The target is a DUF7793 domain-containing protein from Saprospira. The site on it combines a helix end, neighboring loops and the acidic C-terminal tail.

Target: MIQILVRTMAKKIDSFGQLEYWLLDNGILKVQSTQNLAKTQELSLEEIKHSLAVQQKVYEMTSKKVRMLADLASMSKLSTEARQYGKTAESQKATECVLGYALLASSLFSRMTGNILLGLYQQKYPVKLFKTEEQAIAWLLSLED

Starting antibody Fv: VH: QVQLQESGPGLVKPSETLSLTCTVSGFSVSNHAWHWVRQAPGKGLEWLGVIHTNGKAFYNTPFTSRLTISVDTSKNQFSLKLSSVTAADTAVYYCARGYNGLLAHWGQGTLVTVSS VL: EIVLTQSPDFQSVTPKEKVTITCRASQSVYLLLHWYQQKPDQSPKLLIKHASTLESGIPSRFSGSGSGTDFTLTINSLEAEDAATYYCQQNLLVPWTFGQGTKLEIK

Folding the sequences together gives this model.
């Protein structure tokens, strides 16, 4: 049985490792885990760097700062290398194209991962945790550049 | 209140460079994306390009070789230079502030005529 | 490049009538389609953003609908002050593009 996607007009624009990247019909860039649970439940340095590259590509395609939505409910931690990279000036510069970042944190493990990411990115753009996608989208659309 | 004001010569000779400046008040030019849009007499709107806070500029395809948009933070201005102009470049030129990915604040427009 | 084609190019209208303007995109722009009003000798003014959301201060007689490739601007009871040229605009992909415009005049 084929289920109809809830997100009308959404397009998957890339995938890498355990992650998929979707451009939603409101212009939000959503990153989510693949259809299967992540094999390690850990985000690698390579996955973080690729995510930053996708953000930059969307910025260049649209000429608009990027509203990010992350649904990483199956992912509960970052690799040591990814956490260390998130503290570098290089990673901070790579996020200059981001307008705001909403994290779906519907479980305890998702909230723990979200809190770590909040510590890495708080200085450059607003970052917030949400229990529902609807709330996250509403907040992202309220942001002004 | 935010104001954008275009300024520059109203007449430019063919093959020369059209140069316009937009003076911004009420906002720092460093904090926003800035656009140029033009409208040939009796015609529709044509987006020319944008410059972002990080210095990155994006241009409409036919203008990539002729158009430069730049920012002067000391004067709180941004500018347009369009080289090798022809009569087809005669238009009203508008500067605009990018706002939530939209063009909500516009200058009054300035007519530039390309003629011998 | 995404081409936006408006219809009609021109319409002469009577006050109090309902007016419908269409915009068709050459490929899906999702909800990233916006409407501007330009009165004679004035700068454009943002009316509707993201297909259907009215900009602050815009009268409720204006409405927008559509998604993907087909969009509609509706004026539900035309006022004399609504005589203007209307443009749709997409900001999904560089270059940003406008429709060719629809001019409304009052009979």

Heavy- and light-chain residues carry the prefixes H: and L:, target residues carry none, and numbering is sequential along each chain. All structures and binding effects here come from computation rather than measurement.

## Design 1

H:Gly101 grazes Lys64 and Asp145, while L:Val94 lies against Met61, Thr62 and Ser63. With H:glycine 101 to tryptophan and L:valine 94 to leucine, does the antibody hold on as well as before?

Prediction: No, far less well. No reliable pose emerges, perhaps because one or both larger side chains crowd the interface. The starting antibody remains the working design.

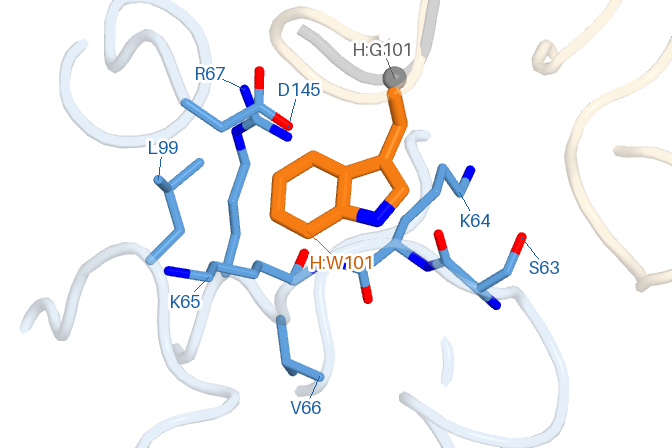
H:glycine 101 (gray) to tryptophan (orange) is overlaid on the earlier pose, with target residues including Lys64 and Asp145 in blue. These views use one predicted model apiece and draw its polar contacts as dashes; only those that persist from model to model count as bonds in the text.

## Design 2

The H:Asn100 backbone hydrogen-bonds to Asp145. Is H:asparagine 100 to glutamine likely to gain or lose affinity?

Prediction: Likely to gain. Glutamine touches Ser142 and hydrogen-bonds to its backbone, probably because the extra methylene extends the amide's reach. This becomes the working design.

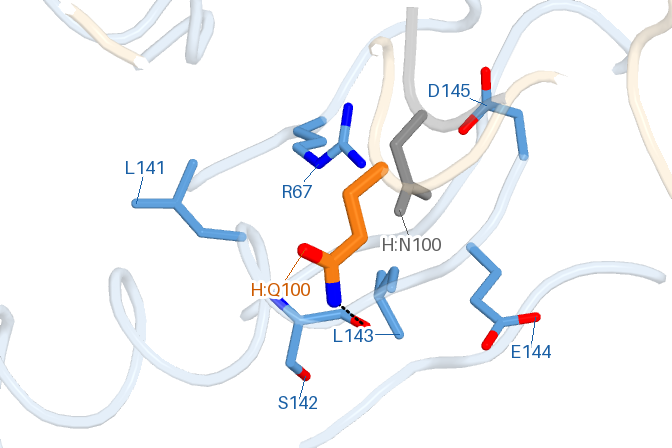
H:asparagine 100 to glutamine appears with Ser142 and Asp145.

## Design 3

L:Leu32 rests against Asn26 and Gly27. Is binding lost with L:leucine 32 to aspartate?

Prediction: Yes, it declines sharply, leaving no dependable pose. Burying a charge in place of a nonpolar contact is probably costly.

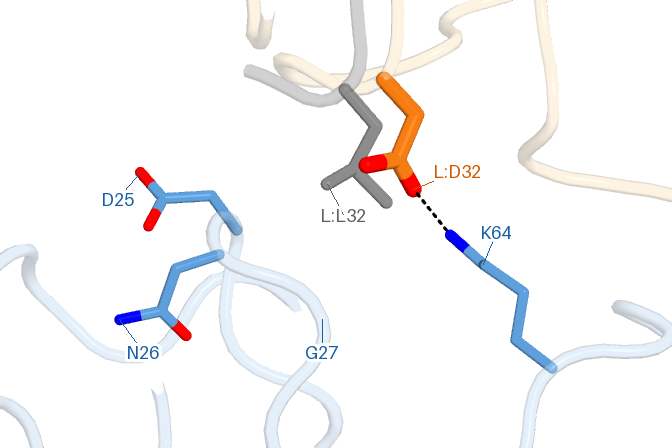
L:leucine 32 to aspartate appears with Asp25, Asn26 and Gly27.

## Design 4

H:Ala33 meets Asp145 backbone to backbone, and H:Phe58 covers Tyr59, Glu60 and Ser63. Is binding gained or reduced with H:alanine 33 to valine and H:phenylalanine 58 to histidine?

Prediction: Greatly reduced. The antibody's placement becomes uncertain. Branched valine may crowd the tail, or polar histidine may substitute poorly for the phenyl ring.

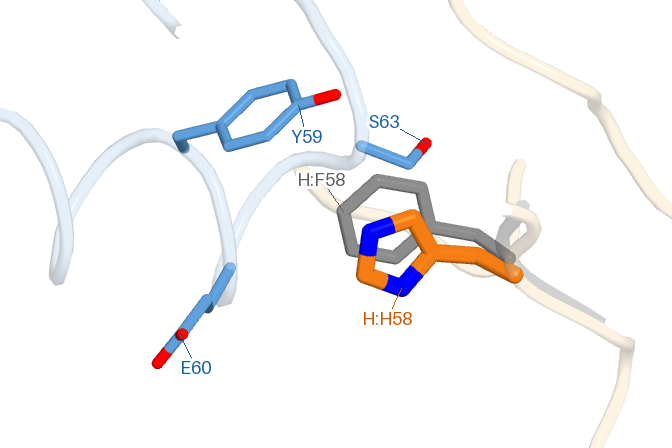
H:phenylalanine 58 to histidine is overlaid on the earlier pose near Tyr59 and Glu60.

## Design 5

H:His52 hydrogen-bonds to Tyr59 and the Ser63 backbone and touches Lys64. How would binding shift with H:histidine 52 to tryptophan?

Prediction: It would likely weaken severely. No convincing pose remains, suggesting that the larger ring cannot fit while reproducing histidine's hydrogen bonds.

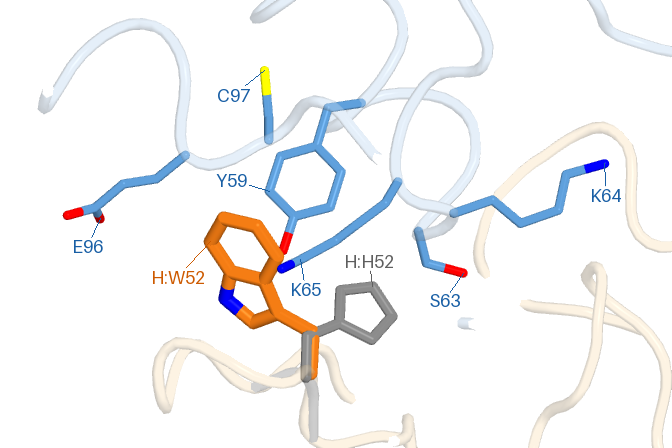
H:histidine 52 to tryptophan is overlaid on the earlier pose near Tyr59 and Ser63.

## Design 6

H:Ala33 contacts Asp145, and L:Leu32 contacts Asn26 and Gly27. Can H:alanine 33 to phenylalanine with L:leucine 32 to phenylalanine be regarded as beneficial?

Prediction: No, the pair is strongly detrimental. The complex cannot be modelled reliably. Both positions lie close to the target's backbone, where an aromatic ring may lack room.

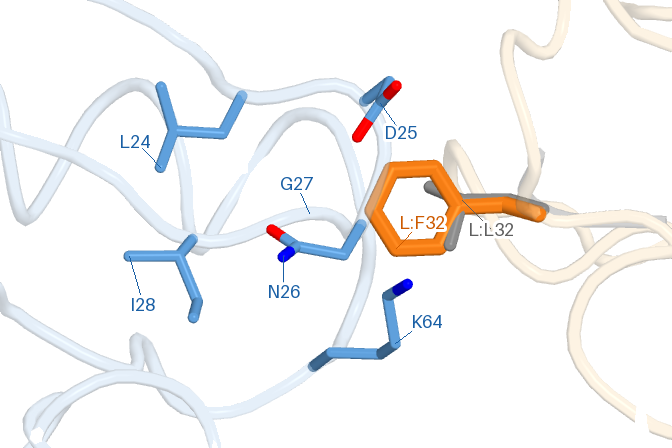
L:leucine 32 to phenylalanine is overlaid on the earlier pose near Asn26 and Gly27.

## Design 7

H:Val50 brushes Ser63, and L:Tyr30 leans on Asp25. With H:valine 50 to glutamine and L:tyrosine 30 to histidine, does the antibody keep its grip?

Prediction: No, it holds on less well. Glutamine hydrogen-bonds to Ser63, histidine still meets Asp25, and H:Tyr99 gains a hydrogen bond to Glu144. Two losses may outweigh this: the H:Arg97 salt bridge to Glu144 and the H:Gly101 backbone bond to Asp145.

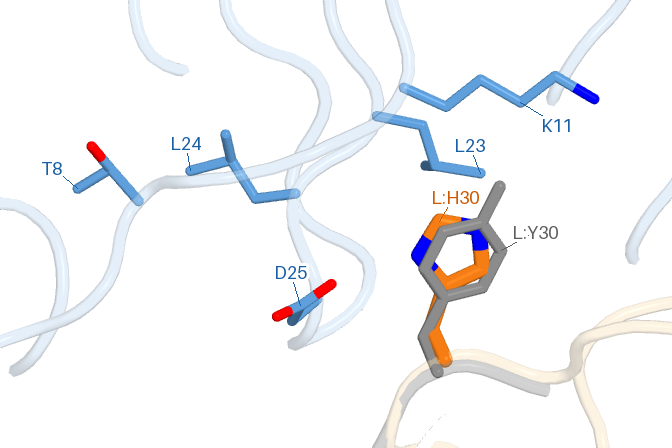
L:tyrosine 30 to histidine appears with Lys11 and Asp25.

## Design 8

H:Asn54 touches Lys65 and hydrogen-bonds to Tyr59 and the Glu96 backbone, while H:Gly98 skims Asp145. Is affinity likely to rise or fall with H:asparagine 54 to leucine and H:glycine 98 to proline?

Prediction: Likely neither. Leucine settles against Glu96 and proline against Asp145, perhaps offsetting the lost hydrogen bonds. Neither replacement is kept.

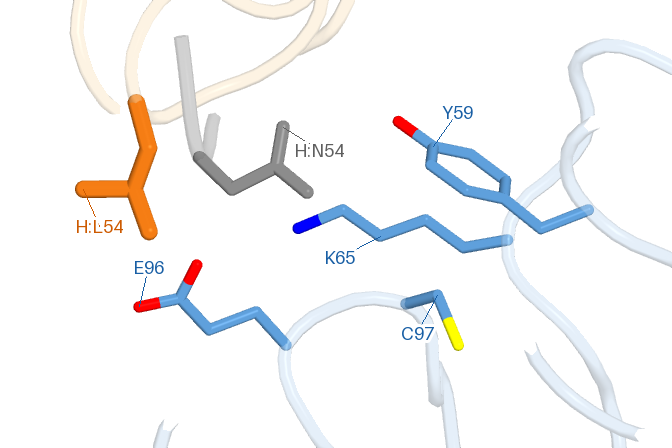
H:asparagine 54 to leucine appears with Tyr59 and Glu96.

## Design 9

The H:Gly101 backbone bonds to Asp145, and L:Val94 touches Met61 and Ser63. Is binding lost with H:glycine 101 to serine and L:valine 94 to serine?

Prediction: No, it is gained. H:Ser101 meets Lys64 and hydrogen-bonds to Arg67. L:Ser94 keeps a backbone bond to Met61 and hydrogen-bonds to Ser63, which loses its bond to L:Trp96. Small hydroxyl side chains seem to suit this polar patch, though neither earns separate credit. Both join the working design.

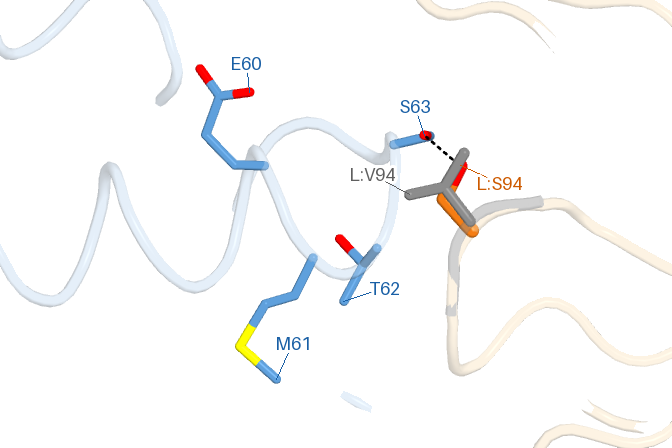
L:valine 94 to serine appears with Met61 and Ser63.

## Design 10

H:Leu103 and H:Ala104, in CDR-H3, make no lasting target contact. Is binding gained or reduced with H:leucine 103 to isoleucine and H:alanine 104 to glycine?

Prediction: Gained. Neither new residue engages the target, but H:Gln100 trades its Ser142 hydrogen bond for one from its own backbone to Glu144. The benefit may come indirectly, through loop shape. Both are carried forward.

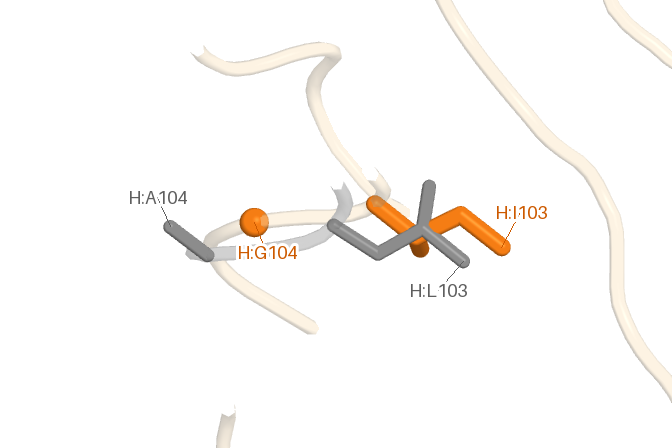
H:leucine 103 to isoleucine and H:alanine 104 to glycine appear with no target residue nearby.

## Design 11

L:Tyr30 lies against Asp25, while L:Leu92 only grazes Leu23, Met61 and Thr62. How would binding shift with L:tyrosine 30 to lysine and L:leucine 92 to tyrosine?

Prediction: It would likely weaken greatly. No trustworthy pose results, although lysine could complement Asp25. Losing one ring or accommodating the other may be responsible.

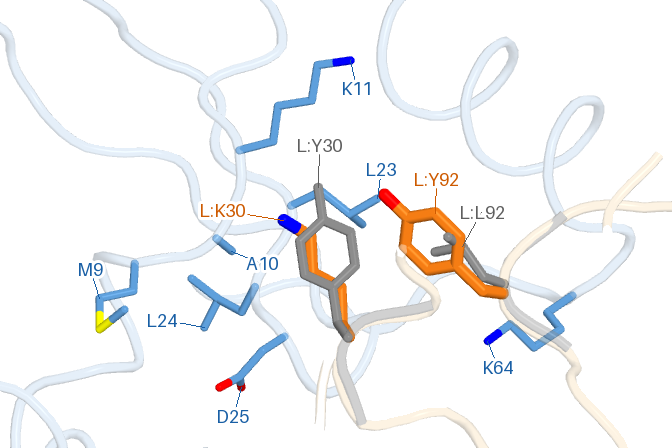
L:tyrosine 30 to lysine and L:leucine 92 to tyrosine are overlaid on the earlier pose near Leu23 and Asp25.

## Design 12

H:His32 scarcely reaches Asp145, and the L:Asn91 backbone hydrogen-bonds to Lys64. Is H:histidine 32 to arginine with L:asparagine 91 to serine beneficial?

Prediction: No, it is about neutral. Serine keeps the backbone bond, arginine forms a salt bridge with Glu144, and H:Thr53 gains Asp145. Contacts lost by H:His52, H:Asn54 and H:Tyr99 may cancel these gains. The working design stands.

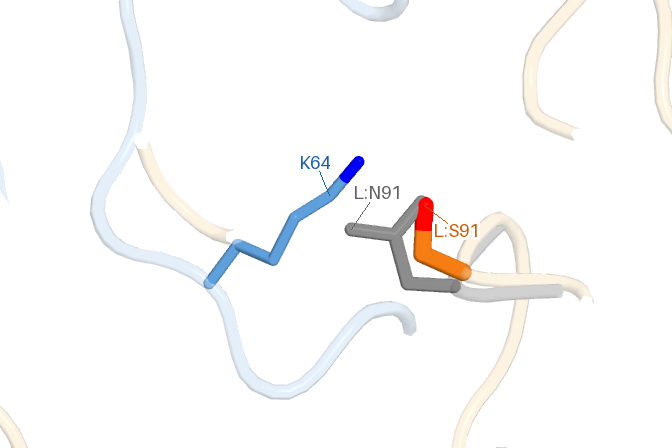
L:asparagine 91 to serine appears with Lys64.

## Design 13

L:Leu93 sits against Met61. With L:leucine 93 to isoleucine, does the antibody hold on as well?

Prediction: Yes, about as well. Isoleucine only brushes Met61, suggesting that close packing here contributes little. The replacement is not kept.

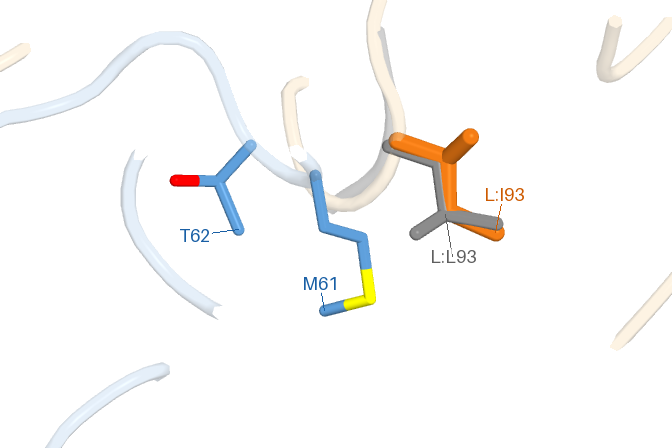
L:leucine 93 to isoleucine appears with Met61 and Thr62.

## Design 14

H:Tyr99 touches Glu144, H:Gln100 touches Ser142, and both backbones hydrogen-bond to the tail. Is affinity likely to rise or fall with H:tyrosine 99 to threonine and H:glutamine 100 to leucine?

Prediction: Likely to fall steeply. The binding mode becomes unclear. Removing the ring, the amide or both may unsettle CDR-H3 against the polar tail.

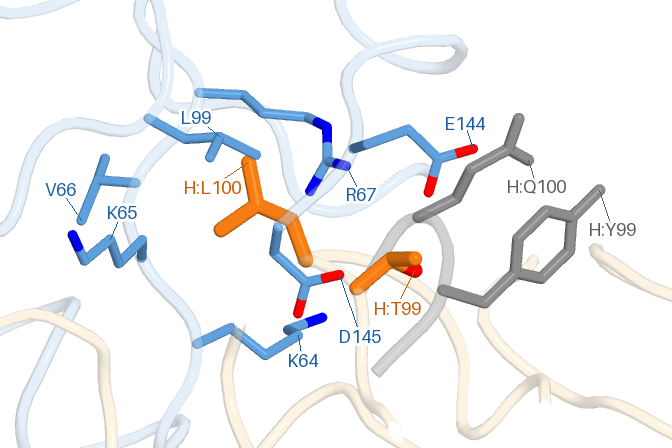
H:tyrosine 99 to threonine and H:glutamine 100 to leucine are overlaid on the earlier pose near Glu144 and Asp145.

## Design 15

H:Ser101 engages Lys64, Arg67 and Asp145, while H:Gly104 has no stable target partner. Is binding lost with H:serine 101 to glycine and H:glycine 104 to alanine?

Prediction: Yes, it declines. H:Gly101 hardly reaches Lys64 or Arg67, and H:Tyr99 and H:Gln100 each lose a backbone bond to the tail. The missing hydroxyl, altered loop shape or both could explain this.

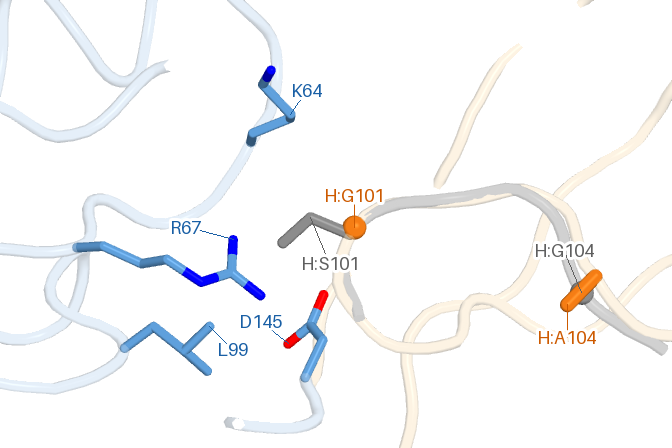
H:serine 101 to glycine and H:glycine 104 to alanine appear with Lys64, Arg67 and Asp145.

## Design 16

H:Asn31 lightly contacts Asp145, and H:Lys56 lies along Tyr59. Is binding gained or reduced with H:asparagine 31 to arginine and H:lysine 56 to leucine?

Prediction: Sharply reduced. No credible pose emerges, and these modest contacts do not explain so large a loss.

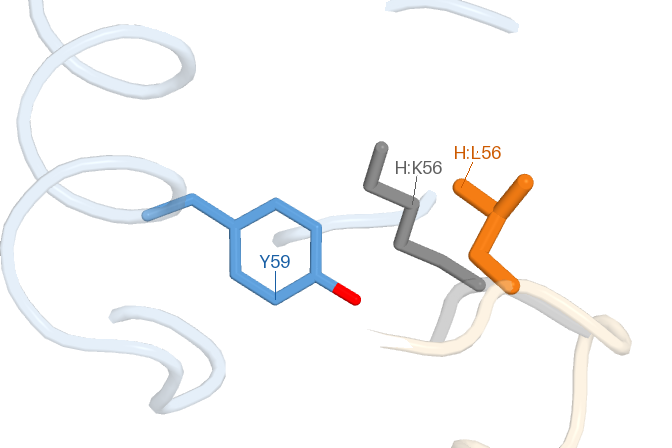
H:lysine 56 to leucine is overlaid on the earlier pose near Tyr59.

## What the target wants

The best design, predicted to bind far better than the start, is design 10, carrying H:Gln100, H:Ser101, H:Ile103, H:Gly104 and L:Ser94.

Its sequence: VH: QVQLQESGPGLVKPSETLSLTCTVSGFSVSNHAWHWVRQAPGKGLEWLGVIHTNGKAFYNTPFTSRLTISVDTSKNQFSLKLSSVTAADTAVYYCARGYQSLIGHWGQGTLVTVSS VL: EIVLTQSPDFQSVTPKEKVTITCRASQSVYLLLHWYQQKPDQSPKLLIKHASTLESGIPSRFSGSGSGTDFTLTINSLEAEDAATYYCQQNLLSPWTFGQGTKLEIK

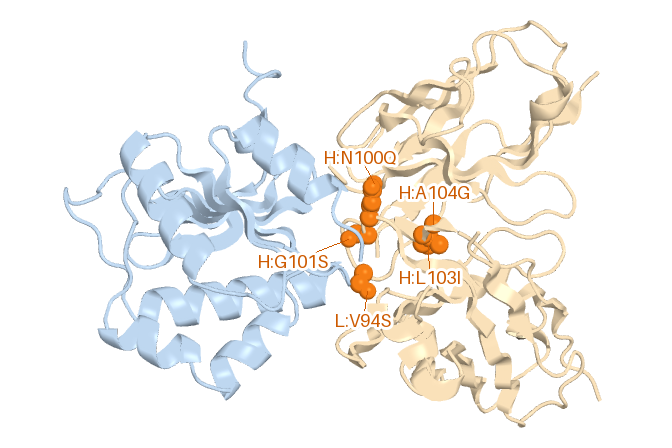
The final complex shows the target in pale blue, the antibody in pale orange and the changed side chains as orange spheres.

At the tail, the predictions favor backbone hydrogen bonds from small H:Ala33 and from CDR-H3. That loop fares best with aromatic H:Tyr99, a long amide at H:100 and a small hydroxyl at H:101 facing Arg67, supported by the H:Ile103 and H:Gly104 pair.

Along Tyr59 to Lys65, they favor hydrogen-bonding H:His52 and L:Ser94 alongside the rings of H:Phe58 and L:Trp96, the latter never varied. At Asp25 to Gly27, they favor aromatic L:Tyr30 and aliphatic L:Leu32.

The clearest things to avoid are tryptophan at H:52 and aspartate at L:32. Added bulk at H:33 and large side chains at H:101 or L:94 also look risky, though that evidence comes only from paired replacements.